Client: A proline sits beside a glutamate on a helix of my target, ATP synthase subunit delta from Eubacteriales. My binder is a nanobody.

The target sequence: MSQISHNYAHVLYELHVSKEAITFTTEVLSLNPILLDVLKNPTIPCTQKYNVIDRIFPKELQNFLKVLCFHHSAALLPEILDDYISYSHEQEGILDAVLTYTIKPDPTTTNRIKEALKTKYQKQDVNLTMQEDPALLGGFLINADGQELDYSMRGRLKQLQQKLTWR

The starting nanobody: QVQLQESGGGLVQAGGSLRLSCAASRSLSSFKAMNWYRQPPGMQRELVATIYRGGLTLYADSVKGRFTISRDRARNTVYLQMNSLKPEDTGVYYCNARVSPSRYSGEEHYWGQGTQVTVSS

The predicted pose of the binder on its target:
């Protein structure tokens, strides 16, 4: 399943579809869950599905969506769109990172974190998702590239507890 | 390692409602998708609902219109709101997190311990 979605996502990326068309398609599916139900329903003839696609979705994506329906793969569409975003970021040198904090850092600190991540991972840009977690007890935690970089007070206390057991 | 902890199961009369919670030990943004599965007595485990990182959702046909998957990213928690419960909804409900693979591995799954839901007639 994930390999098939990866393959479709690669094809979608090679079609050079605008980011606006991807965003619109994702939003339309989110706001209208019945659309995906229609596209994936095997009892609905493809010609009817194609009419829905032609009226609702961006022209850039219409043929791709019709191919999914023809191959009975429309149920994969949410995963394909997520894989497309991940793949496009990889190809464009964009690091996806999550910054977790107790107190939201100011823009200057946020920019320093982004620049450090760009340097550490040798990336062109950073897409930084911000979230609050009071349980960190101060500092911040970064998830990027499958790694967790823990600069929180909670993490420091945990490291001290571990060190107390090695003697 | 990712730890998932379900809660909110219990005994409920047919037509009633329950809300299941799944607290994750890691940011929900680090997962490709969060799922609820259920295993009815004597049957195979089946997918109930999915929420993808981008916010899109999928539901099994048997629960569509009655169940709602949602998330609170600030609390690293995923919910399953179960309305209009039926005896056939009885089973152990499992939270599942899908992690995008590294360059060379397939998808990884993390599972909770499960929470029992029992719907009496």
């Amino acid at each position: 399943m994930s390999q098939i979605s990866h393959n479709y996502a690669h094809v979608l990326y090679e079609l050079h579809v605008s980011k606006e068309a991807i965003t619109f398609t994702t939003e339309v599916l989110s706001l209208n869950p019945i659309l995906l139900d229609v596209l994936k329903n095997p009892t609905i003839p493809c010609t009817q599905k194609y009419n829905v696609i032609d009226r609702i979705f961006p022209k850039e994506l219409q043929n791709f969506l019709k191919v999914l329906c023809f191959h009975h793969s429309a149920a994969l569409l949410p995963e394909i769109l997520d894989d497309y975003i991940s793949y496009s970021h990889e190809q464009e040198g964009i690091l996806d990172a999550v910054l977790t904090y107790t107190i939201k850092p100011d823009p200057t600190t946020t920019n320093r974190i982004k620049e450090a991540l760009k340097t550490k991972y040798q990336k062109q840009d950073v897409n930084l998702t911000m979230q609050e977690d009071p349980a960190l007890l101060g500092g911040f935690l970064i998830n990027a590239d499958g790694q967790e970089l823990d600069y929180s007070m909670r993490g420091r206390l945990k490291q001290l507890q571990q060190k107390l057991t090695w003697r | 390692q990712v730890q998932l902890q379900e809660s909110g199961g219990g005994l409920v009369q047919a037509g009633g409602s329950l809300r299941l919670s799944c607290a994750a030990s890691r940011s929900l943004s680090s997962f490709k998708a969060m799922n609820w599965y259920r295993q009815p007595p004597g049957m195979q485990r089946e997918l109930v609902a999915t929420i993808y990182r981008g916010g899109l959702t999928l539901y099994a046909d048997s629960v569509k219109g009655r169940f709602t998957i949602s998330r609170d990213r600030a609390r690293n928690t995923v919910y399953l709101q179960m309305n209009s419960l039926k005896p056939e909804d009885t089973g152990v409900y499992y939270c599942n997190a899908r992690v995008s693979p590294s360059r060379y591995s397939g998808e990884e799954h993390y599972w909770g311990q499960g929470t029992q839901v029992t719907v009496s007639s």

Consultant: They are the target's P78 and E79, near its acidic D82 and D83. Numbering runs sequentially along each chain, not by an antibody scheme. Every structure and effect here is predicted, and none is measured.

Client: For the first step, characterise the effect of G54N with L58R in the binder's CDR2.

Consultant: Predicted binding suffers greatly. G54 only grazes the target's D82, while L58 packs against its L36 and P78. The variant has no reliable pose. Charge may suit that greasy patch poorly, but the changes aren't separated.

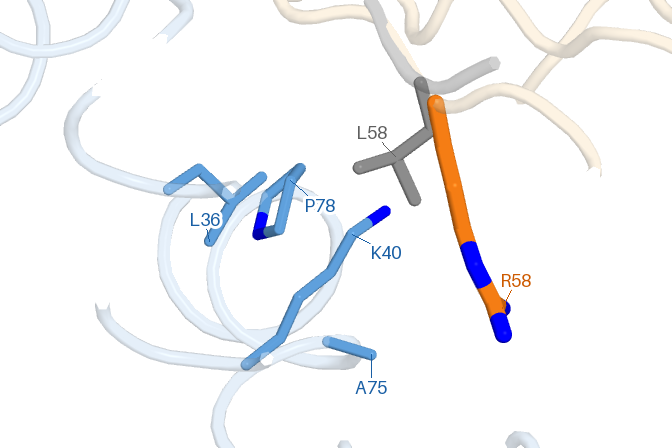
L58R near target L36, K40 and P78, with the old side chain gray, the new one orange and target residues blue. Throughout, dashed lines are the polar contacts of just the one model drawn; only those that persist from model to model count as bonds in the text.

Client: Does L58A alone represent an improvement?

Consultant: No, a large predicted regression, with no dependable pose. Alanine is still nonpolar but probably too short to cover the target's L36 and P78.

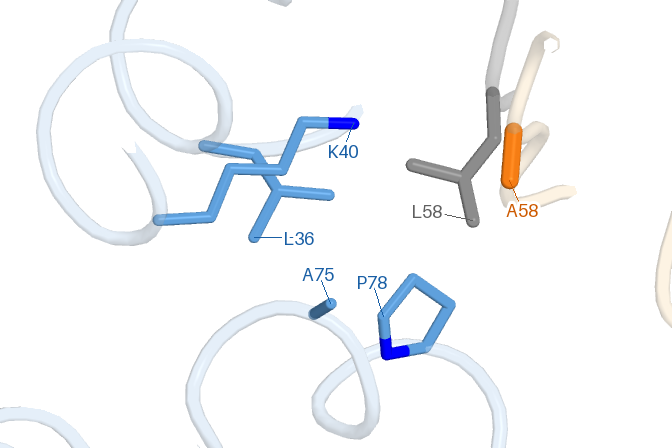
L58A near target L36, K40, A75 and P78.

Client: Is L56Q, in the same loop, an upgrade?

Consultant: No, a steep predicted downgrade. Leucine rests on the target's T26, L29, S30 and P78, whereas glutamine yields no convincing complex. A polar amide likely fits that partly hydrophobic surface badly.

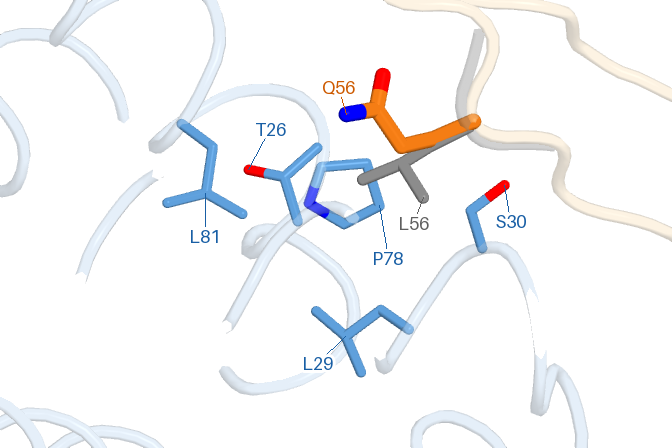
L56Q laid onto the earlier pose, near target T26, L29, S30 and P78.

Client: Tell me whether R26N in CDR1 affects binding.

Consultant: It seems to: modelled binding weakens sharply, and the pose becomes uncertain. The arginine only brushes the target's N143, which hardly explains so large a loss.

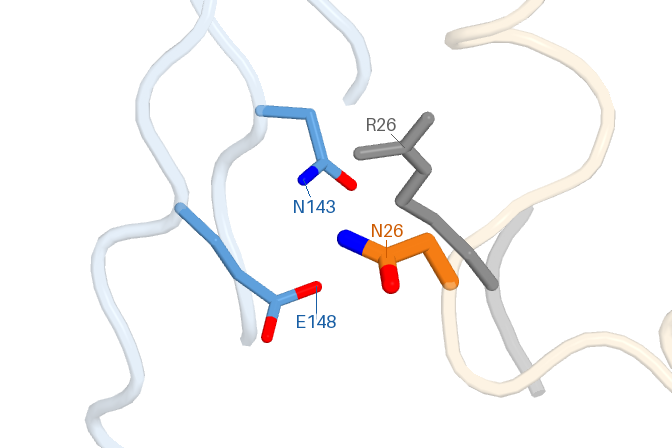
R26N near target N143 and E148.

Client: Should R53E in CDR2 be avoided?

Consultant: Yes, predicted binding drops steeply, leaving no trustworthy pose. R53 forms a salt bridge with the target's D82 and a hydrogen bond to its S86. Glutamate would presumably turn attraction to D82 into repulsion.

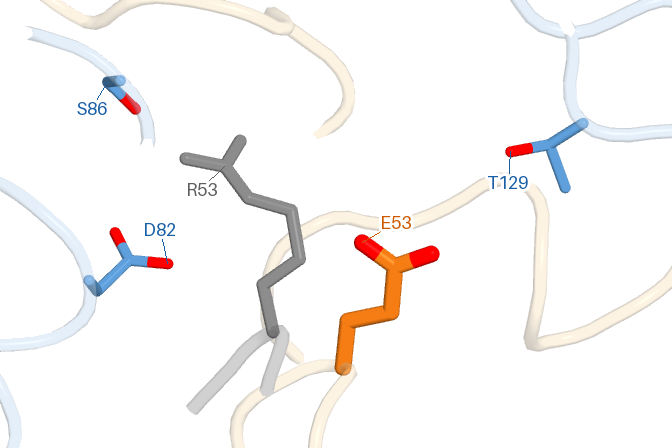
R53E near target D82 and S86.

Client: Pick the word for R98Y in CDR3: stronger or weaker?

Consultant: Much weaker, as computed, with no settled pose. An uncharged tyrosine cannot replace the arginine's salt bridge to the target's E79.

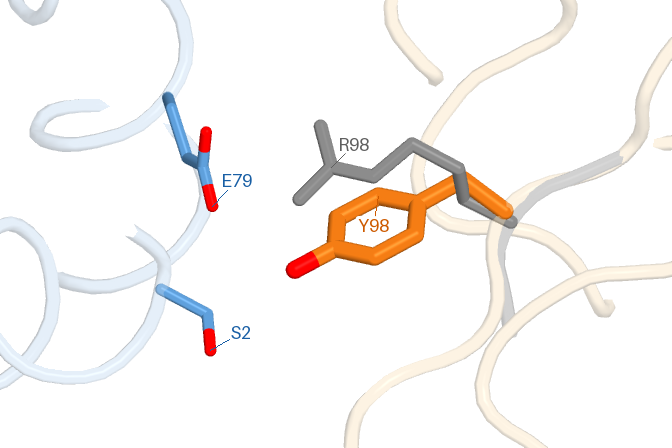
R98Y laid onto the earlier pose, near target S2 and E79.

Client: What is the effect of Y59T in CDR2?

Consultant: Predicted binding improves, making this the running best. Tyrosine has no lasting target contact, and threonine merely skims the target's K40, so the contacts don't account for the gain.

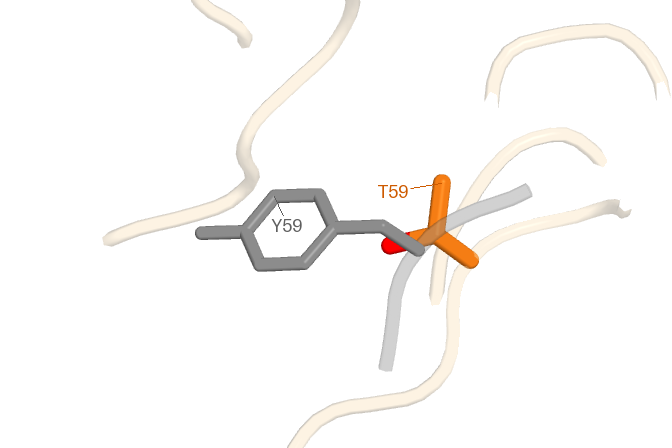
Y59T, with no target residue close enough to draw.

Client: With T59 in place, is R98Y an improvement?

Consultant: No, a predicted regression. This time tyrosine lies against the target's M1, which apparently doesn't repay the lost salt bridge to E79.

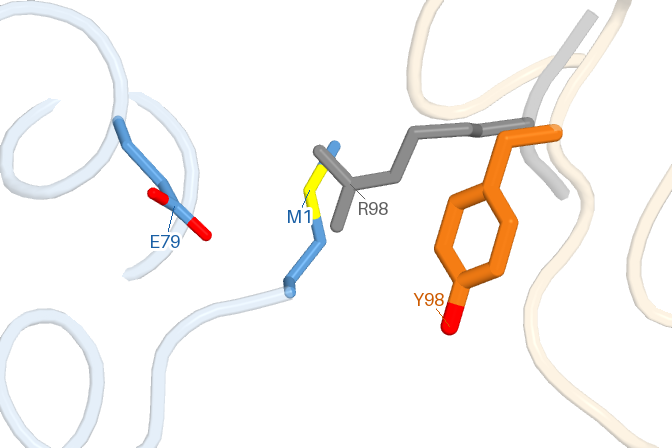
R98Y near target M1 and E79.

Client: Are S100R and P101R together, in CDR3, an upgrade?

Consultant: Yes, a predicted upgrade, and both join T59 in the running best. Neither old residue holds a steady contact. Both arginines lightly touch the target's D145 and G146, and R100 also its H6. Extra positive charge may suit this acidic loop, though neither change can take sole credit. The binder's E107 also comes near the like-charged target E79.

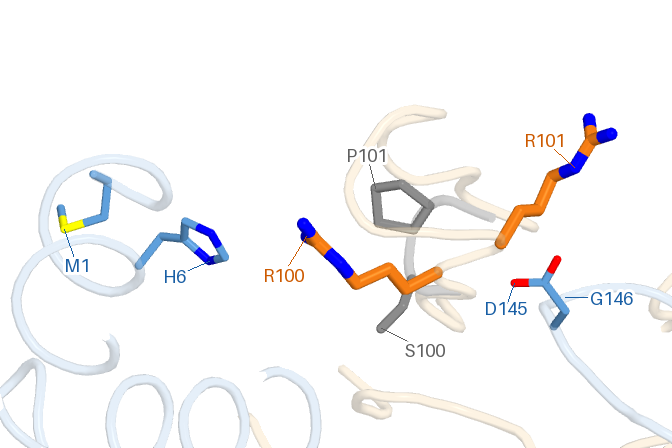
S100R and P101R near target H6, D145 and G146.

Client: Do L56G and L58D together affect binding?

Consultant: They seem to: predicted binding weakens drastically, and no credible pose remains. Both leucines lean on the target's P78, with L56 also covering T26, L29 and S30. Glycine and aspartate probably strip away that hydrophobic cover.

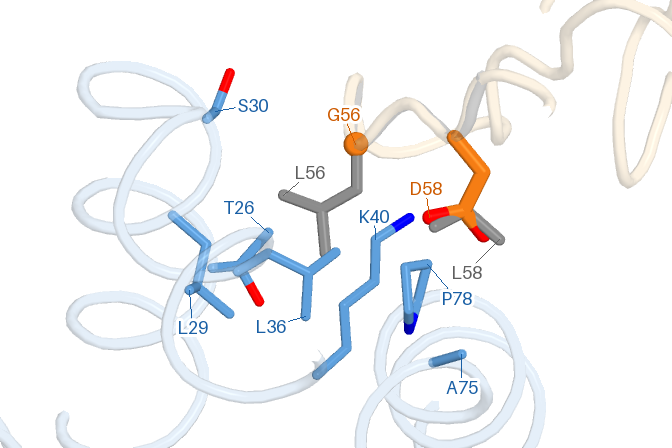
L56G and L58D laid onto the earlier pose, near target L29, L36 and P78.

Client: Should I avoid Y52W in CDR2 with S102D in CDR3?

Consultant: Not necessarily; the pair is predicted to be neutral, so the running best stands. Tryptophan keeps tyrosine's packing on the target's P78 and E79 and its hydrogen bond to E79. Aspartate loses serine's faint contact with target D145, while the binder's D61 gains a salt bridge to target K40.

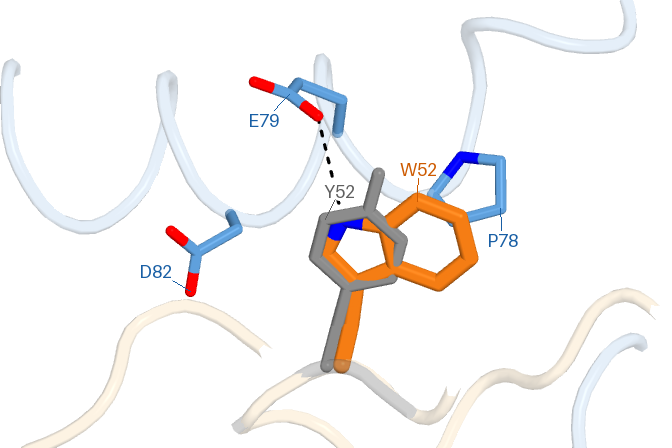
Y52W near target P78, E79 and D82.

Client: And Y52W alone: stronger or weaker?

Consultant: Stronger in the prediction, and W52 enters the running best. The larger ring keeps the same contacts and extends to the target's D82, and the D61 bridge appears again. This suggests S102D cancels the benefit, perhaps by bringing negative charge toward target D145.

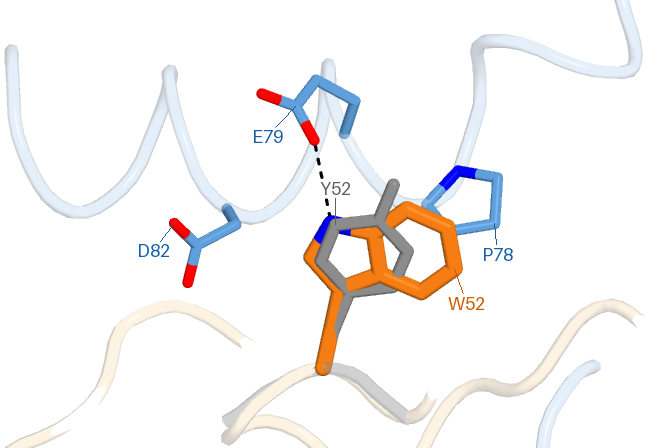
Y52W alone, near target P78, E79 and D82.

Client: Characterise the effect of G55D in CDR2.

Consultant: Predicted binding suffers. Glycine and aspartate both just graze the target's S30, so contacts offer no explanation. The loop may need glycine's flexibility.

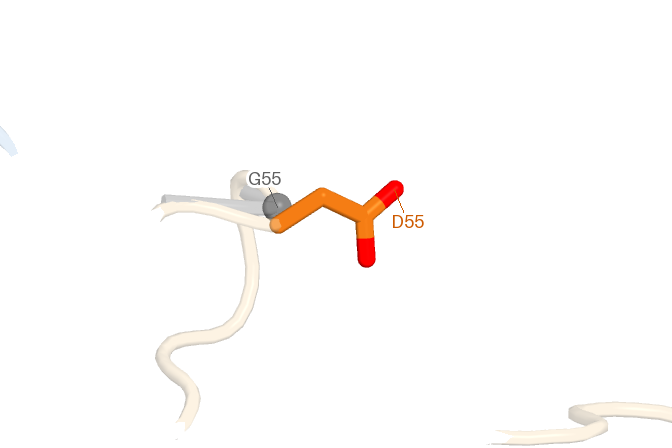
G55D, with no target residue close enough to draw.

Client: Does R100L improve on the running best?

Consultant: No, a large predicted regression. Arginine brushes the target's S86, D145 and G146, whereas leucine makes no stable contact, and the binder's V99 slips off G146. Despite some new packing elsewhere, a long, charged side chain seems better suited here.

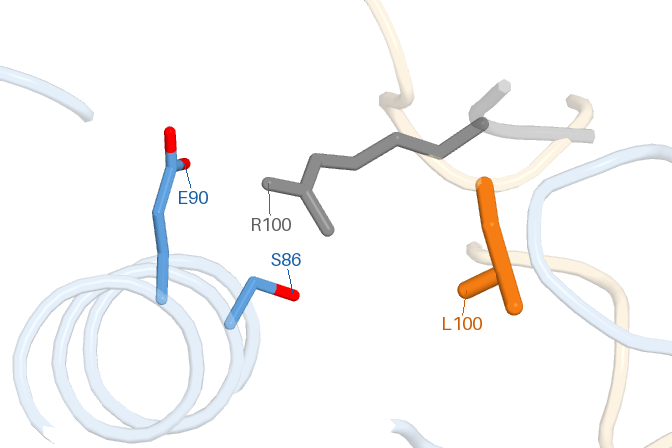
R100L near target S86 and E90.

Client: Is R26V an upgrade?

Consultant: No, a major predicted downgrade. By now R26 packs on the target's N143 and forms a salt bridge with its E148, and valine does neither. Hydrogen bonds from binder S27 to target Q131 and from W52 to E79 also disappear. Since asparagine fares badly too, reach and charge probably matter.

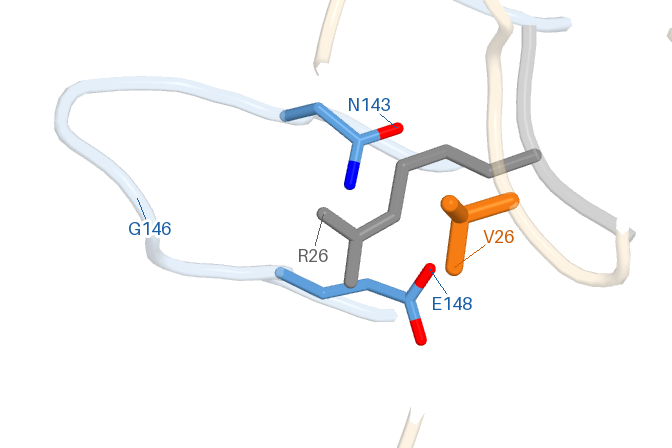
R26V near target N143, G146 and E148.

Client: Tell me whether L58H makes a difference.

Consultant: It seems to: computed binding weakens greatly. Histidine trades packing on the target's L36, K40 and P78 for a hydrogen bond to K40. Salt bridges from binder D61 to K40 and from binder K32 to target D82 also go. Like the earlier replacements, this points to a need for nonpolar bulk.

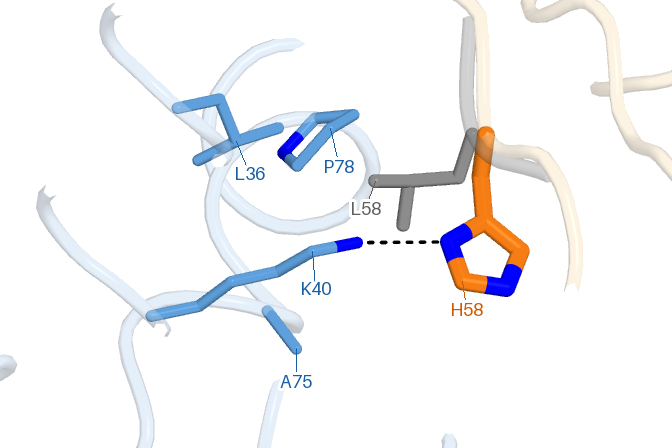
L58H near target L36, K40, A75 and P78.

Client: Should G54L with L56I be avoided?

Consultant: Not necessarily; the prediction is neutral, and neither is carried forward. Where glycine only skims the target's T26, leucine packs on T26, L81, D82 and I85. I56 keeps L29, S30 and P78 but releases T26. Losses elsewhere, including W52's hydrogen bond and K32's bridge to D82, may offset the added packing.

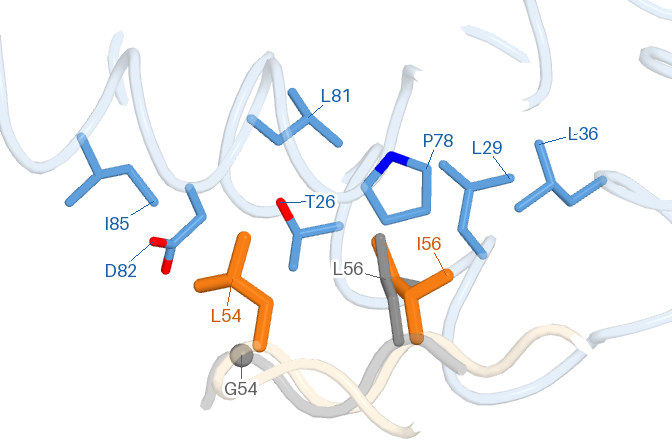
G54L and L56I near target T26, L29, P78, L81 and I85.

Client: Stronger or weaker for S102N?

Consultant: Weaker, as modelled. Asparagine loses serine's slight contact with the target's D145. The binder's V99 also leaves target G146, and binder R73 loses a backbone hydrogen bond to target Q131. Given the aspartate result, small size may help here.

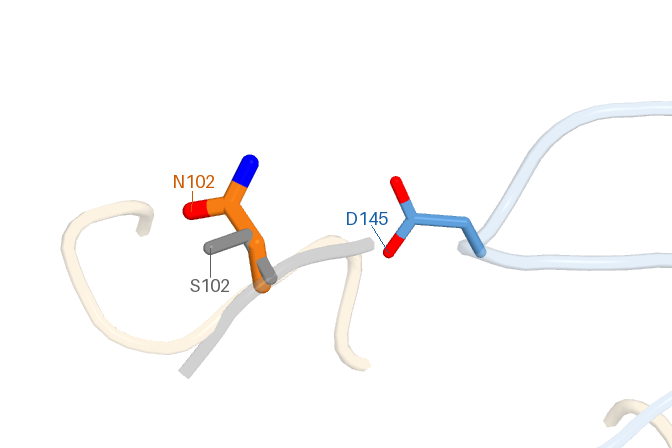
S102N near target D145.

Client: Which design is best overall?

Consultant: The one with Y52W, Y59T, S100R and P101R. It is predicted to bind far better than the start, with a confidently modelled interface.

Its sequence: QVQLQESGGGLVQAGGSLRLSCAASRSLSSFKAMNWYRQPPGMQRELVATIWRGGLTLTADSVKGRFTISRDRARNTVYLQMNSLKPEDTGVYYCNARVRRSRYSGEEHYWGQGTQVTVSS

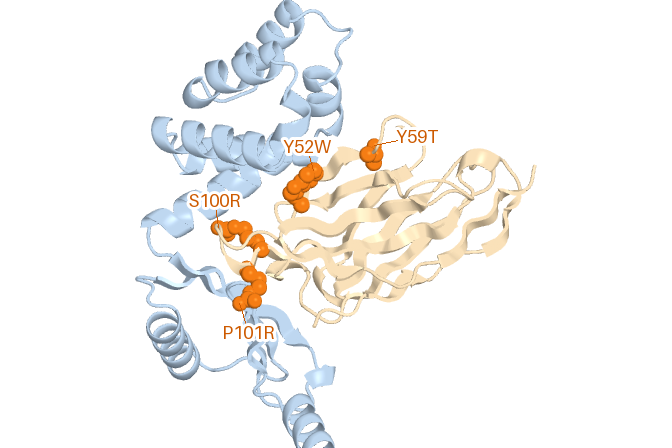
The final complex, target pale blue and binder pale orange, with side chains that differ from the start as orange spheres.

Client: So what does this target want from a binder?

Consultant: The predictions favor hydrophobic cover around its P78, bordered by positive charge. The cover comes from binder L56 and L58, which also reach target L29 and L36, and from an aromatic at 52, preferably tryptophan. Isoleucine at 56 is tolerated, at least alongside L54.

For charge, they favor binder R53 facing target D82, R98 facing E79 and R26 facing E148, plus arginines at 100 and 101 near the D145 loop. Binder K32 also bridges the acidic helix, and framework D61 and K64 pair with target K40 and D37, though no step tests these. Threonine is preferred to tyrosine at binder position 59, for unclear reasons.

They argue against shrinking binder positions 56 and 58 or making them polar, replacing the arginines at 26, 53, 98 or 100 with neutral or acidic residues like those tried, and swapping G55 or S102 for larger polar side chains.